Engineer: The target is an S100 protein from Neopterygii: MSDMNQLETAMVLLMQTFDKYAAGQGNRDALTQAEAKTLLEKELPGLIKASKNPEKVEEMLKSLDLNGDKEIDFSEFMVLVNCVACNFREVLMN

The starting binder is a nanobody: QVQLQESGGGLVQAGDSLRLSCTTSGSGFSVQEDGWFRQAPGEEREFGASIFSYGGTKYADSVKGRFTISRDNAKNTVYLQMNSLKAEDTAVYYCAALVMLRGGIYTLGRYWGQGTQVTVSS

The predicted pose of the binder on its target:
Amino acid sequence: MSDMNQLETAMVLLMQTFDKYAAGQGNRDALTQAEAKTLLEKELPGLIKASKNPEKVEEMLKSLDLNGDKEIDFSEFMVLVNCVACNFREVLMN
Amino acid sequence: QVQLQESGGGLVQAGDSLRLSCTTSGSGFSVQEDGWFRQAPGEEREFGASIFSYGGTKYADSVKGRFTISRDNAKNTVYLQMNSLKAEDTAVYYCAALVMLRGGIYTLGRYWGQGTQVTVSS
Repeated sequence: MSDMNQLETAMVLLMQTFDKYAAGQGNRDALTQAEAKTLLEKELPGLIKASKNPEKVEEMLKSLDLNGDKEIDFSEFMVLVNCVACNFREVLMN
Repeated sequence: QVQLQESGGGLVQAGDSLRLSCTTSGSGFSVQEDGWFRQAPGEEREFGASIFSYGGTKYADSVKGRFTISRDNAKNTVYLQMNSLKAEDTAVYYCAALVMLRGGIYTLGRYWGQGTQVTVSS
């Protein structure tokens, strides 16, 4: 069995993190808005503190749901990941 | 600030094809997802298709197999190729974008174009 490299490990960790919080529904591959908020609170607490208020977190999560189904599937979770990663890079490089 | 501009609508006959374009303009922005929606008179605006910045696509069942969404990242332009058009495709077509501005993730928001009319005669 081959060892995973660093990038492959990061991809698996993202998948596992999503699954951990989506599993609260039992049989769905999507996060509710509440589960997504909990994911942020537990896994990205610095992001929550940087918001300065809970309304901004909720507004951001609503924006991710472009098609309006009130859930965040894995594809939409990856948009969140992209936005967070890009923000981290911008801050660290500037 | 961020503006979306649709083009390519018009009058066509059933069975024809048409390509819509939507260009996102402004400064200090990053498009995360583009989508096309449509609204027939007296009806609610309905989702048609979307494309993520990383290339994944979604389609409503009503347009699967007939419409194709694509994107030119260099031009910040999203396209909707509409084939085998039917009278029921008559609607105003709106593009939408999920955009992040400078200032981080809490600037993430939805932006809409003005709409472009597509009319399909039988």

How does it sit?

Analyst: Mostly against helices. Numbering each chain sequentially, the binder's CDR3 places Leu98, Met100 and Leu108 on a largely nonpolar surface including target Met60, Leu64 and Cys83. Binder Gln32 and Phe52 meet target Val79, framework Phe37 and Phe47 touch the target's Leu66–Asn67 loop, and binder Lys58 forms salt bridges with target Asp73 and Glu76. All structures and binding effects here are computed, not measured.

Engineer: Could Ser50Trp, Leu98Val and Leu108Ser in the binder weaken the interaction?

Analyst: Yes, predicted binding falls sharply. Ser50 only grazes target Leu66, but Leu98 rests on target Ser63 and Leu64, and Leu108 on Met60, Leu64 and Cys83. The candidate has no reliable pose. Shortening both leucines may strip away hydrophobic contact, though the bulky tryptophan could also interfere.

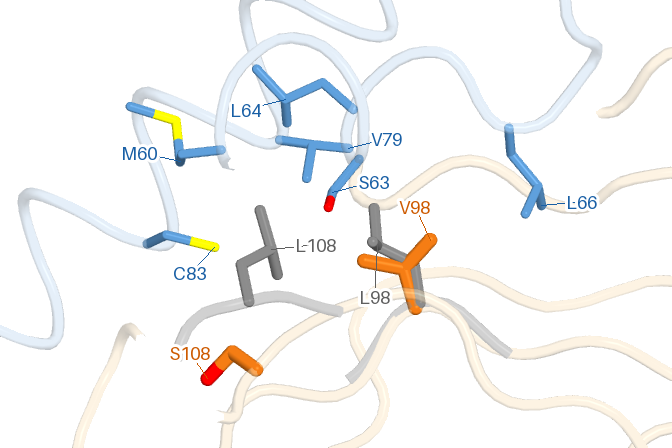
Leu108Ser and Leu98Val, overlaid on the earlier pose near target Met60, Leu64 and Cys83, with old side chains gray, new ones orange and target residues blue. In every panel, a dashed line is a polar contact in that particular model; the text counts only contacts that most of the models share.

Engineer: Evaluate Phe52Val, Leu98Asn and Leu108Ser.

Analyst: Predicted affinity drops steeply against the starting design, and the placement is uncertain. Both leucines turn polar, while the ring covering target Ser75 and Val79 gives way to a small side chain. Each could cost nonpolar packing.

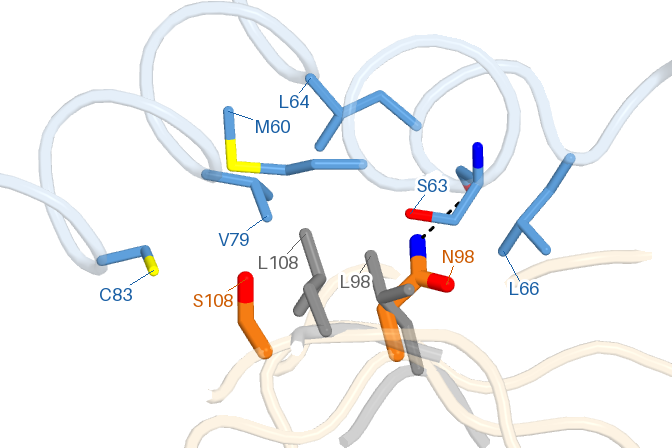
Leu108Ser and Leu98Asn beside target Met60, Leu64 and Cys83.

Engineer: After Phe52Trp and Tyr106Lys, does it bind more or less avidly?

Analyst: Much less avidly, the model suggests. Tyr106 hydrogen-bonds to the backbone of target Leu47 and lies against Ser51, Lys56, Val57 and Met60. No dependable pose emerges. Lysine may suit that surface poorly, or tryptophan may crowd position 52.

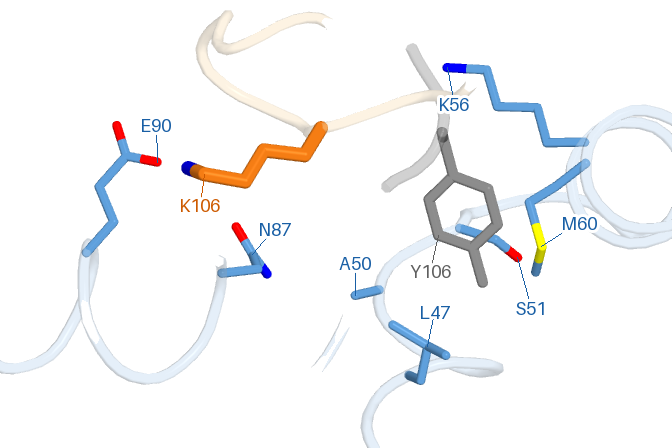
Tyr106Lys, overlaid on the earlier pose near target Leu47, Lys56 and Met60.

Engineer: Up, down or flat for Ser50Asp with Tyr106Asn?

Analyst: Down in predicted binding, without a trustworthy pose. Asparagine lacks the tyrosine's broad packing face, and aspartate brings charge near the target's greasy Leu66. Either might be responsible.

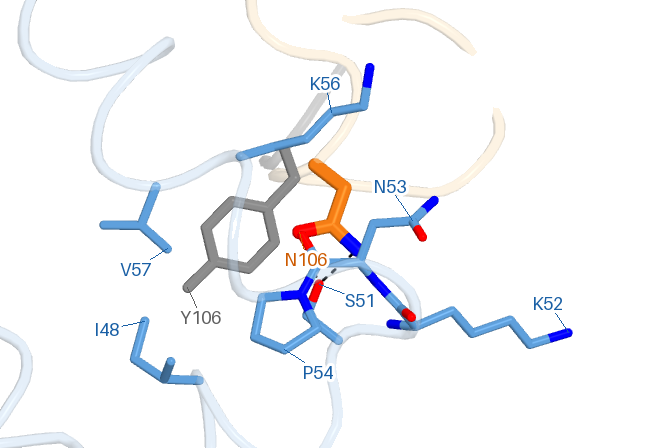
Tyr106Asn with target Ile48, Ser51, Lys56 and Val57.

Engineer: Tell me plainly whether Gln32Met helps or harms.

Analyst: It harms predicted binding. Gln32 touches target Val79 and Cys83 and hydrogen-bonds to Asn82. Methionine lacks the amide for that bond, which may matter in this design, but its placement is too uncertain to tell.

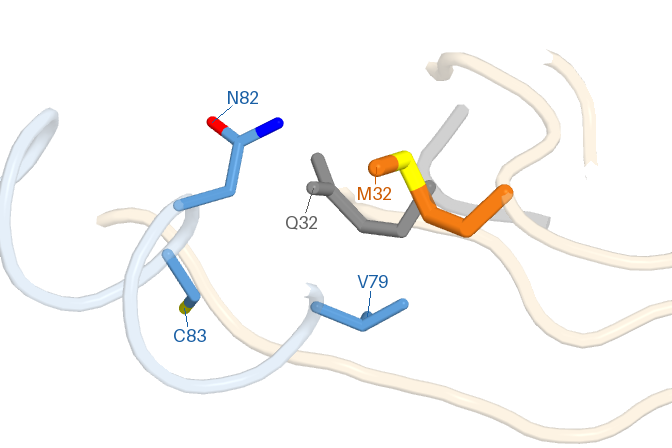
Gln32Met near target Val79, Asn82 and Cys83.

Engineer: Could Gln32Ile with Met100Phe weaken binding?

Analyst: Yes, greatly, by prediction. Isoleucine also gives up the amide, and a rigid ring replaces the flexible methionine against target Cys83. Poor fit is plausible, but there is no convincing pose to check.

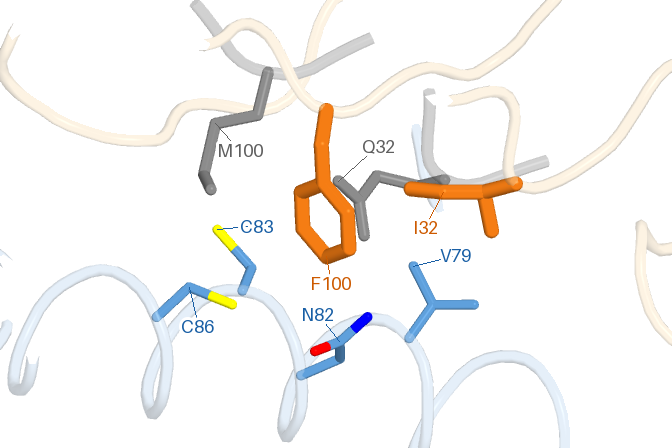
Gln32Ile and Met100Phe near target Val79, Asn82 and Cys83.

Engineer: How does Gln32Glu affect affinity?

Analyst: Predicted affinity increases, making this the best design so far. Glutamate keeps glutamine's shape and its contact with target Val79, though the Cys83 contact and Asn82 hydrogen bond drop out here. Binder Phe52 gains packing on target Glu76. A small shift in seating may help, but the contacts don't fully explain the gain.

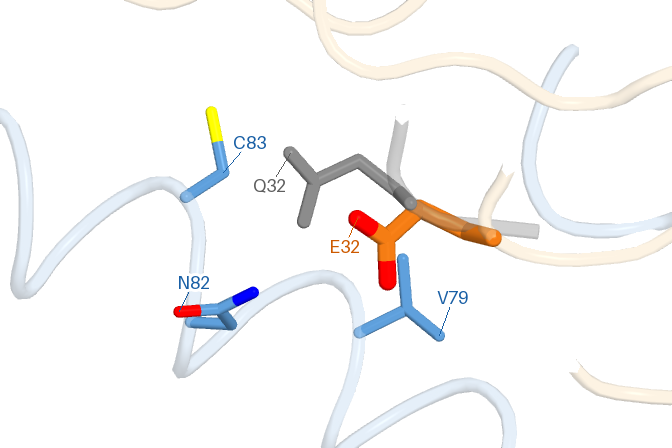
Gln32Glu beside target Val79, Asn82 and Cys83.

Engineer: Building on that, does Glu33Lys bind more or less avidly?

Analyst: Apparently neither; predicted binding is similar, so Glu33 stays. It touches target Leu66 and sits near the like-charged Glu76. Lysine keeps the Leu66 contact, pairs with Glu76 and hydrogen-bonds to Asn67. However, binder Lys58 loses both salt bridges, and binder Arg110 loses a bond to the Leu66 backbone. Gains and losses may cancel.

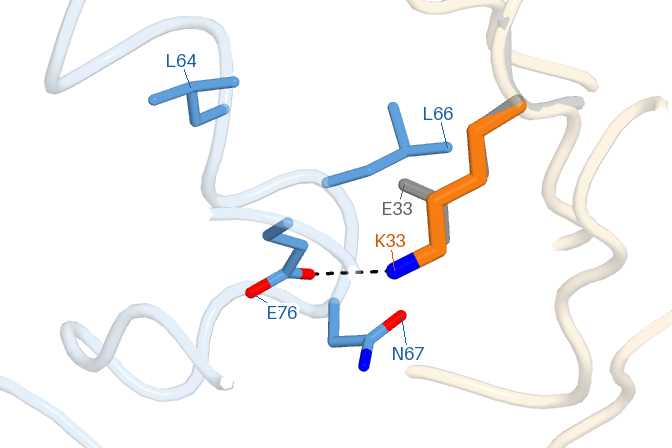
Glu33Lys with target Leu66, Asn67 and Glu76.

Engineer: Tyr54Phe, Gly56Val and Arg110Thr together: up, down or flat?

Analyst: Up, in the prediction, and all three enter the best design so far. Position 54 trades a hydrogen bond to target Ser75 for packing against it, and Val56 brushes Ser75 where glycine had no steady contact. Thr110 only skims target Ser63 and Leu66, giving up arginine's bonds to the backbone of Lys62, Asp65 and Leu66. Those bonds seem dispensable in this combination, but no single change can take the credit.

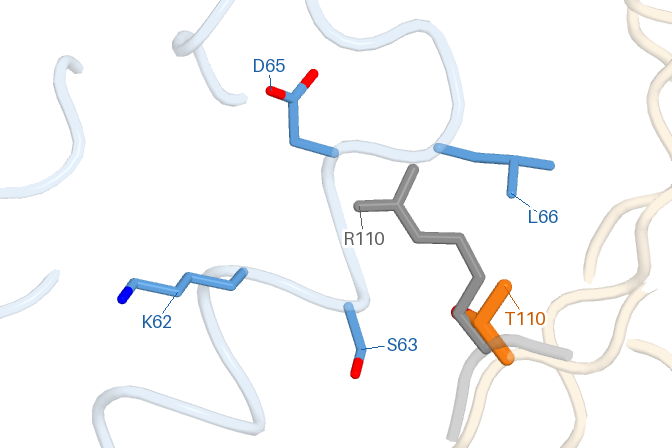
Arg110Thr near target Lys62, Ser63, Asp65 and Leu66.

Engineer: Do Phe52Leu, Ala96Leu and Tyr106Gly help or harm?

Analyst: They harm predicted binding badly, leaving no credible pose. In the best design so far, Tyr106 has moved to target Cys86 and Asn87, with its backbone hydrogen-bonded to Asn87. Glycine removes the ring and may loosen the loop. Phe52 loses its ring over target Ser75, Glu76 and Val79, while leucine adds bulk where Ala96 just reaches Leu66.

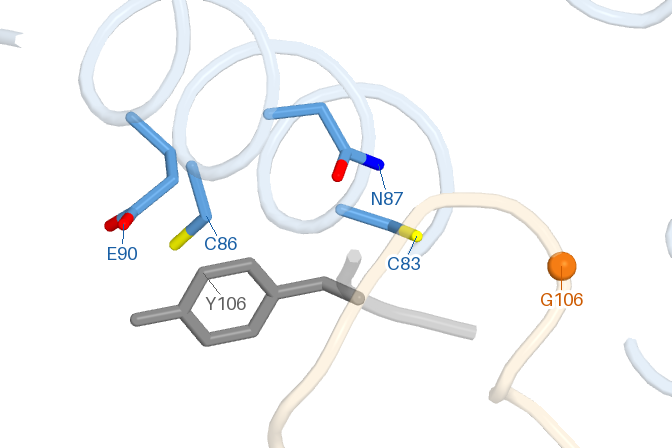
Tyr106Gly, overlaid on the earlier pose near target Cys86, Asn87 and Glu90.

Engineer: Could Glu32Met with Thr107Val weaken the interaction?

Analyst: Unlikely; predicted binding stays similar, and neither is kept. Glu32 now touches target Val79 and hydrogen-bonds to Asn82, whereas methionine packs against both. Either residue at 107 just grazes target Cys83. Methionine at 32 fared worse in the starting design, so its effect seems to depend on the surrounding sequence.

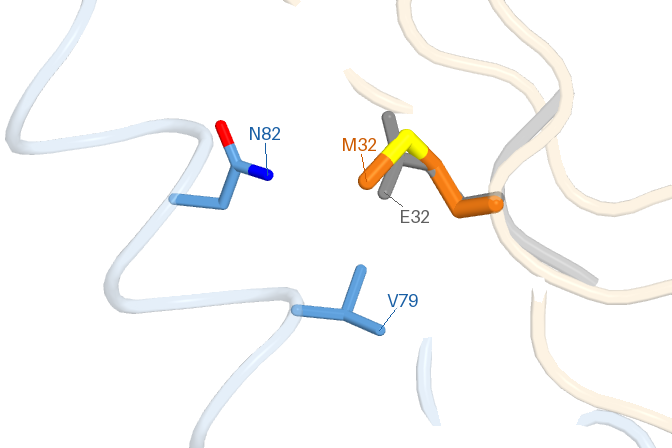
Glu32Met beside target Val79 and Asn82.

Engineer: Evaluate Glu33Gln.

Analyst: It has no discernible effect on predicted affinity and isn't adopted. Glutamine preserves the contact with target Leu66 and removes the negative charge near Glu76, suggesting that repulsion costs little.

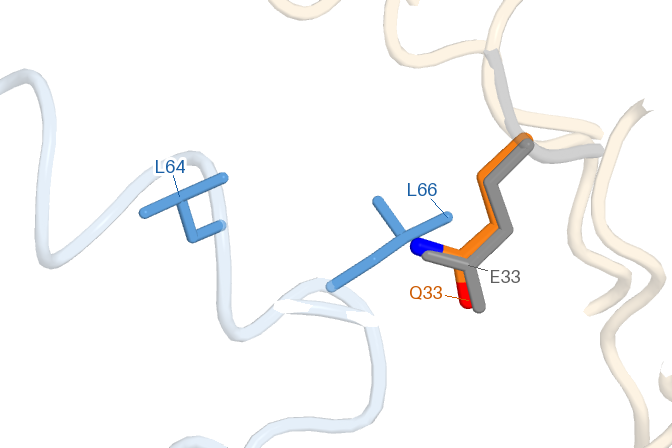
Glu33Gln near target Leu64 and Leu66.

Engineer: With Glu32Pro, Glu33Asp and Tyr106Gly, is binding more or less avid?

Analyst: Far less avid, by prediction, and the pose is unresolved. Proline cannot make Glu32's side-chain bond to target Asn82 and may distort CDR1. Aspartate has less reach toward Leu66, and glycine removes the ring from Cys86 and Asn87. Their separate effects are unknown.

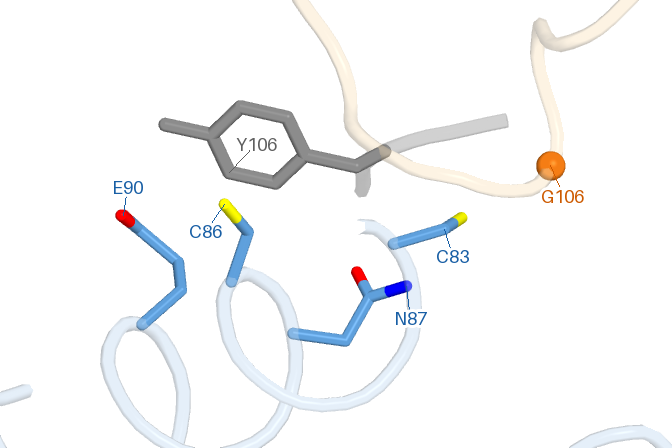
Tyr106Gly, superimposed on the earlier pose beside target Cys86, Asn87 and Glu90.

Engineer: Is Glu33Arg up, down or flat?

Analyst: Flat in the model, so it isn't kept. Arginine retains the contact with target Leu66, and both packs on and forms a salt bridge with Glu76. As with lysine, reversing the charge brings no net benefit, perhaps because pairing barely repays the cost of shedding water.

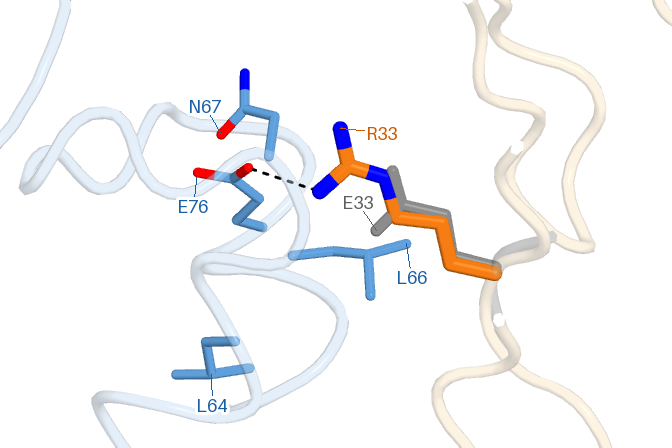
Glu33Arg with target Leu66, Asn67 and Glu76.

Engineer: Plainly, does Thr107Met help or harm?

Analyst: Neither, as predicted binding hardly moves, and threonine stays. Both side chains only brush target Cys83, so the extra length appears to find nothing to fill.

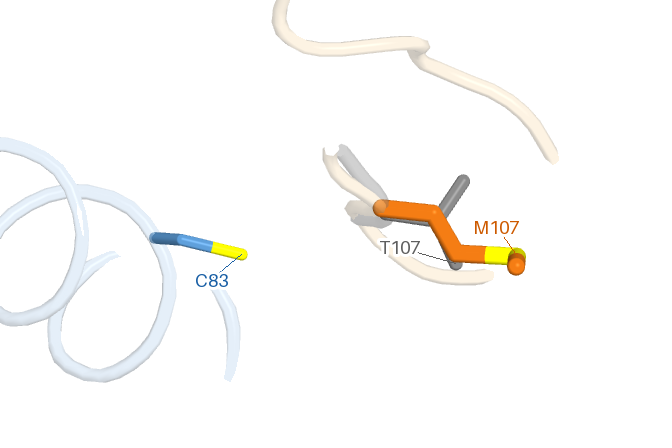
Thr107Met near target Cys83.

Engineer: Could Glu33His with Asp34Thr weaken binding?

Analyst: Unlikely; they are predicted to strengthen it, and both join the best design so far. His33 still rests on target Leu66, and Thr34 grazes it as aspartate did. Removing two negative charges near that leucine and the acidic Glu76 may help. Neutralizing 33 alone with glutamine did little, so the histidine ring, position 34 or both may matter.

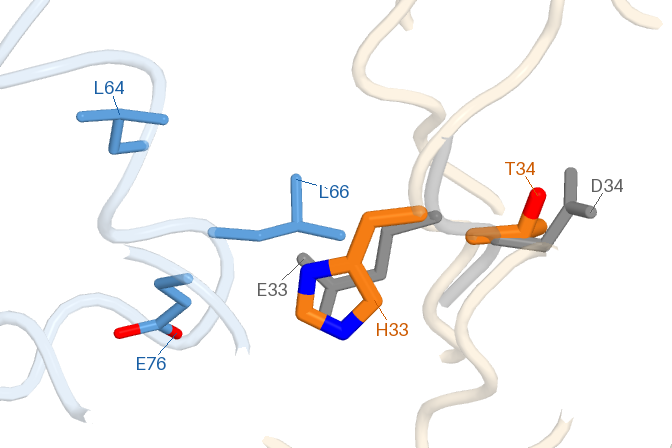
Glu33His and Asp34Thr near target Leu64, Leu66 and Glu76.

Engineer: Evaluate Phe54Leu with Thr110Asp.

Analyst: Predicted affinity decreases, and both are dropped. Phe54 lies against target Ser75, whereas leucine makes no steady contact. Asp110 gains a hydrogen bond to target Ser63, which threonine only skimmed. The lost packing, the added charge or both may outweigh that bond.

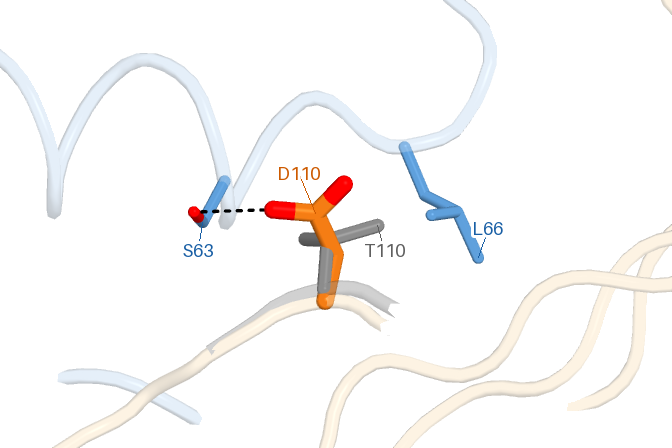
Thr110Asp beside target Ser63 and Leu66.

Engineer: Which design is best overall?

Analyst: The one carrying Gln32Glu, Glu33His, Asp34Thr, Tyr54Phe, Gly56Val and Arg110Thr. Its predicted binding is far better than the starting design's, with moderate confidence in the interface. Its sequence is: QVQLQESGGGLVQAGDSLRLSCTTSGSGFSVEHTGWFRQAPGEEREFGASIFSFGVTKYADSVKGRFTISRDNAKNTVYLQMNSLKAEDTAVYYCAALVMLRGGIYTLGTYWGQGTQVTVSS

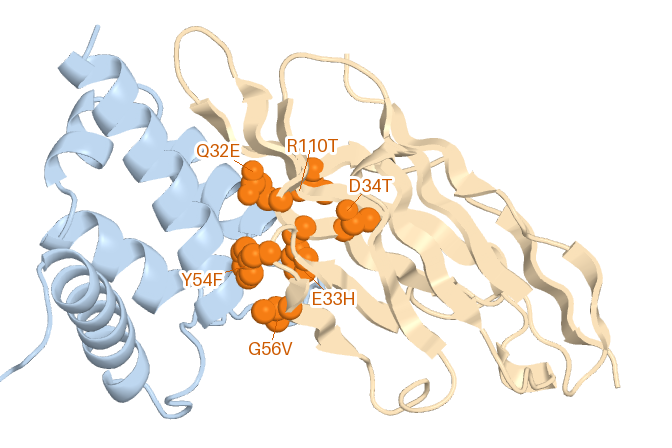
The final complex, with the target pale blue, the binder pale orange and side chains that differ from the start as orange spheres.

Engineer: What does this target want from a binder?

Analyst: The predictions favor a hydrophobic center, with binder Leu98, Met100 and Leu108 covering target Met60, Leu64, Val79 and Cys83. Around it they favor rings: Phe52 and Phe54 near target Ser75, Tyr106 on Cys86, Asn87 and Glu90, and Phe37 and Phe47 at the Leu66–Asn67 loop. Binder Glu32 supplies a hydrogen bond to target Asn82, and Lys58 complements Asp73 and Glu76. His33 with Thr34 is preferred to the original acidic pair, while position 107 seems tolerant and 110 can be small and neutral.

They disfavor shrinking the central leucines, making them polar, or replacing the rings at 52, 54 and 106 with nonaromatic side chains, although that evidence comes from combined changes. Avoid counting on an extra salt bridge at 33, which alone brings no predicted gain.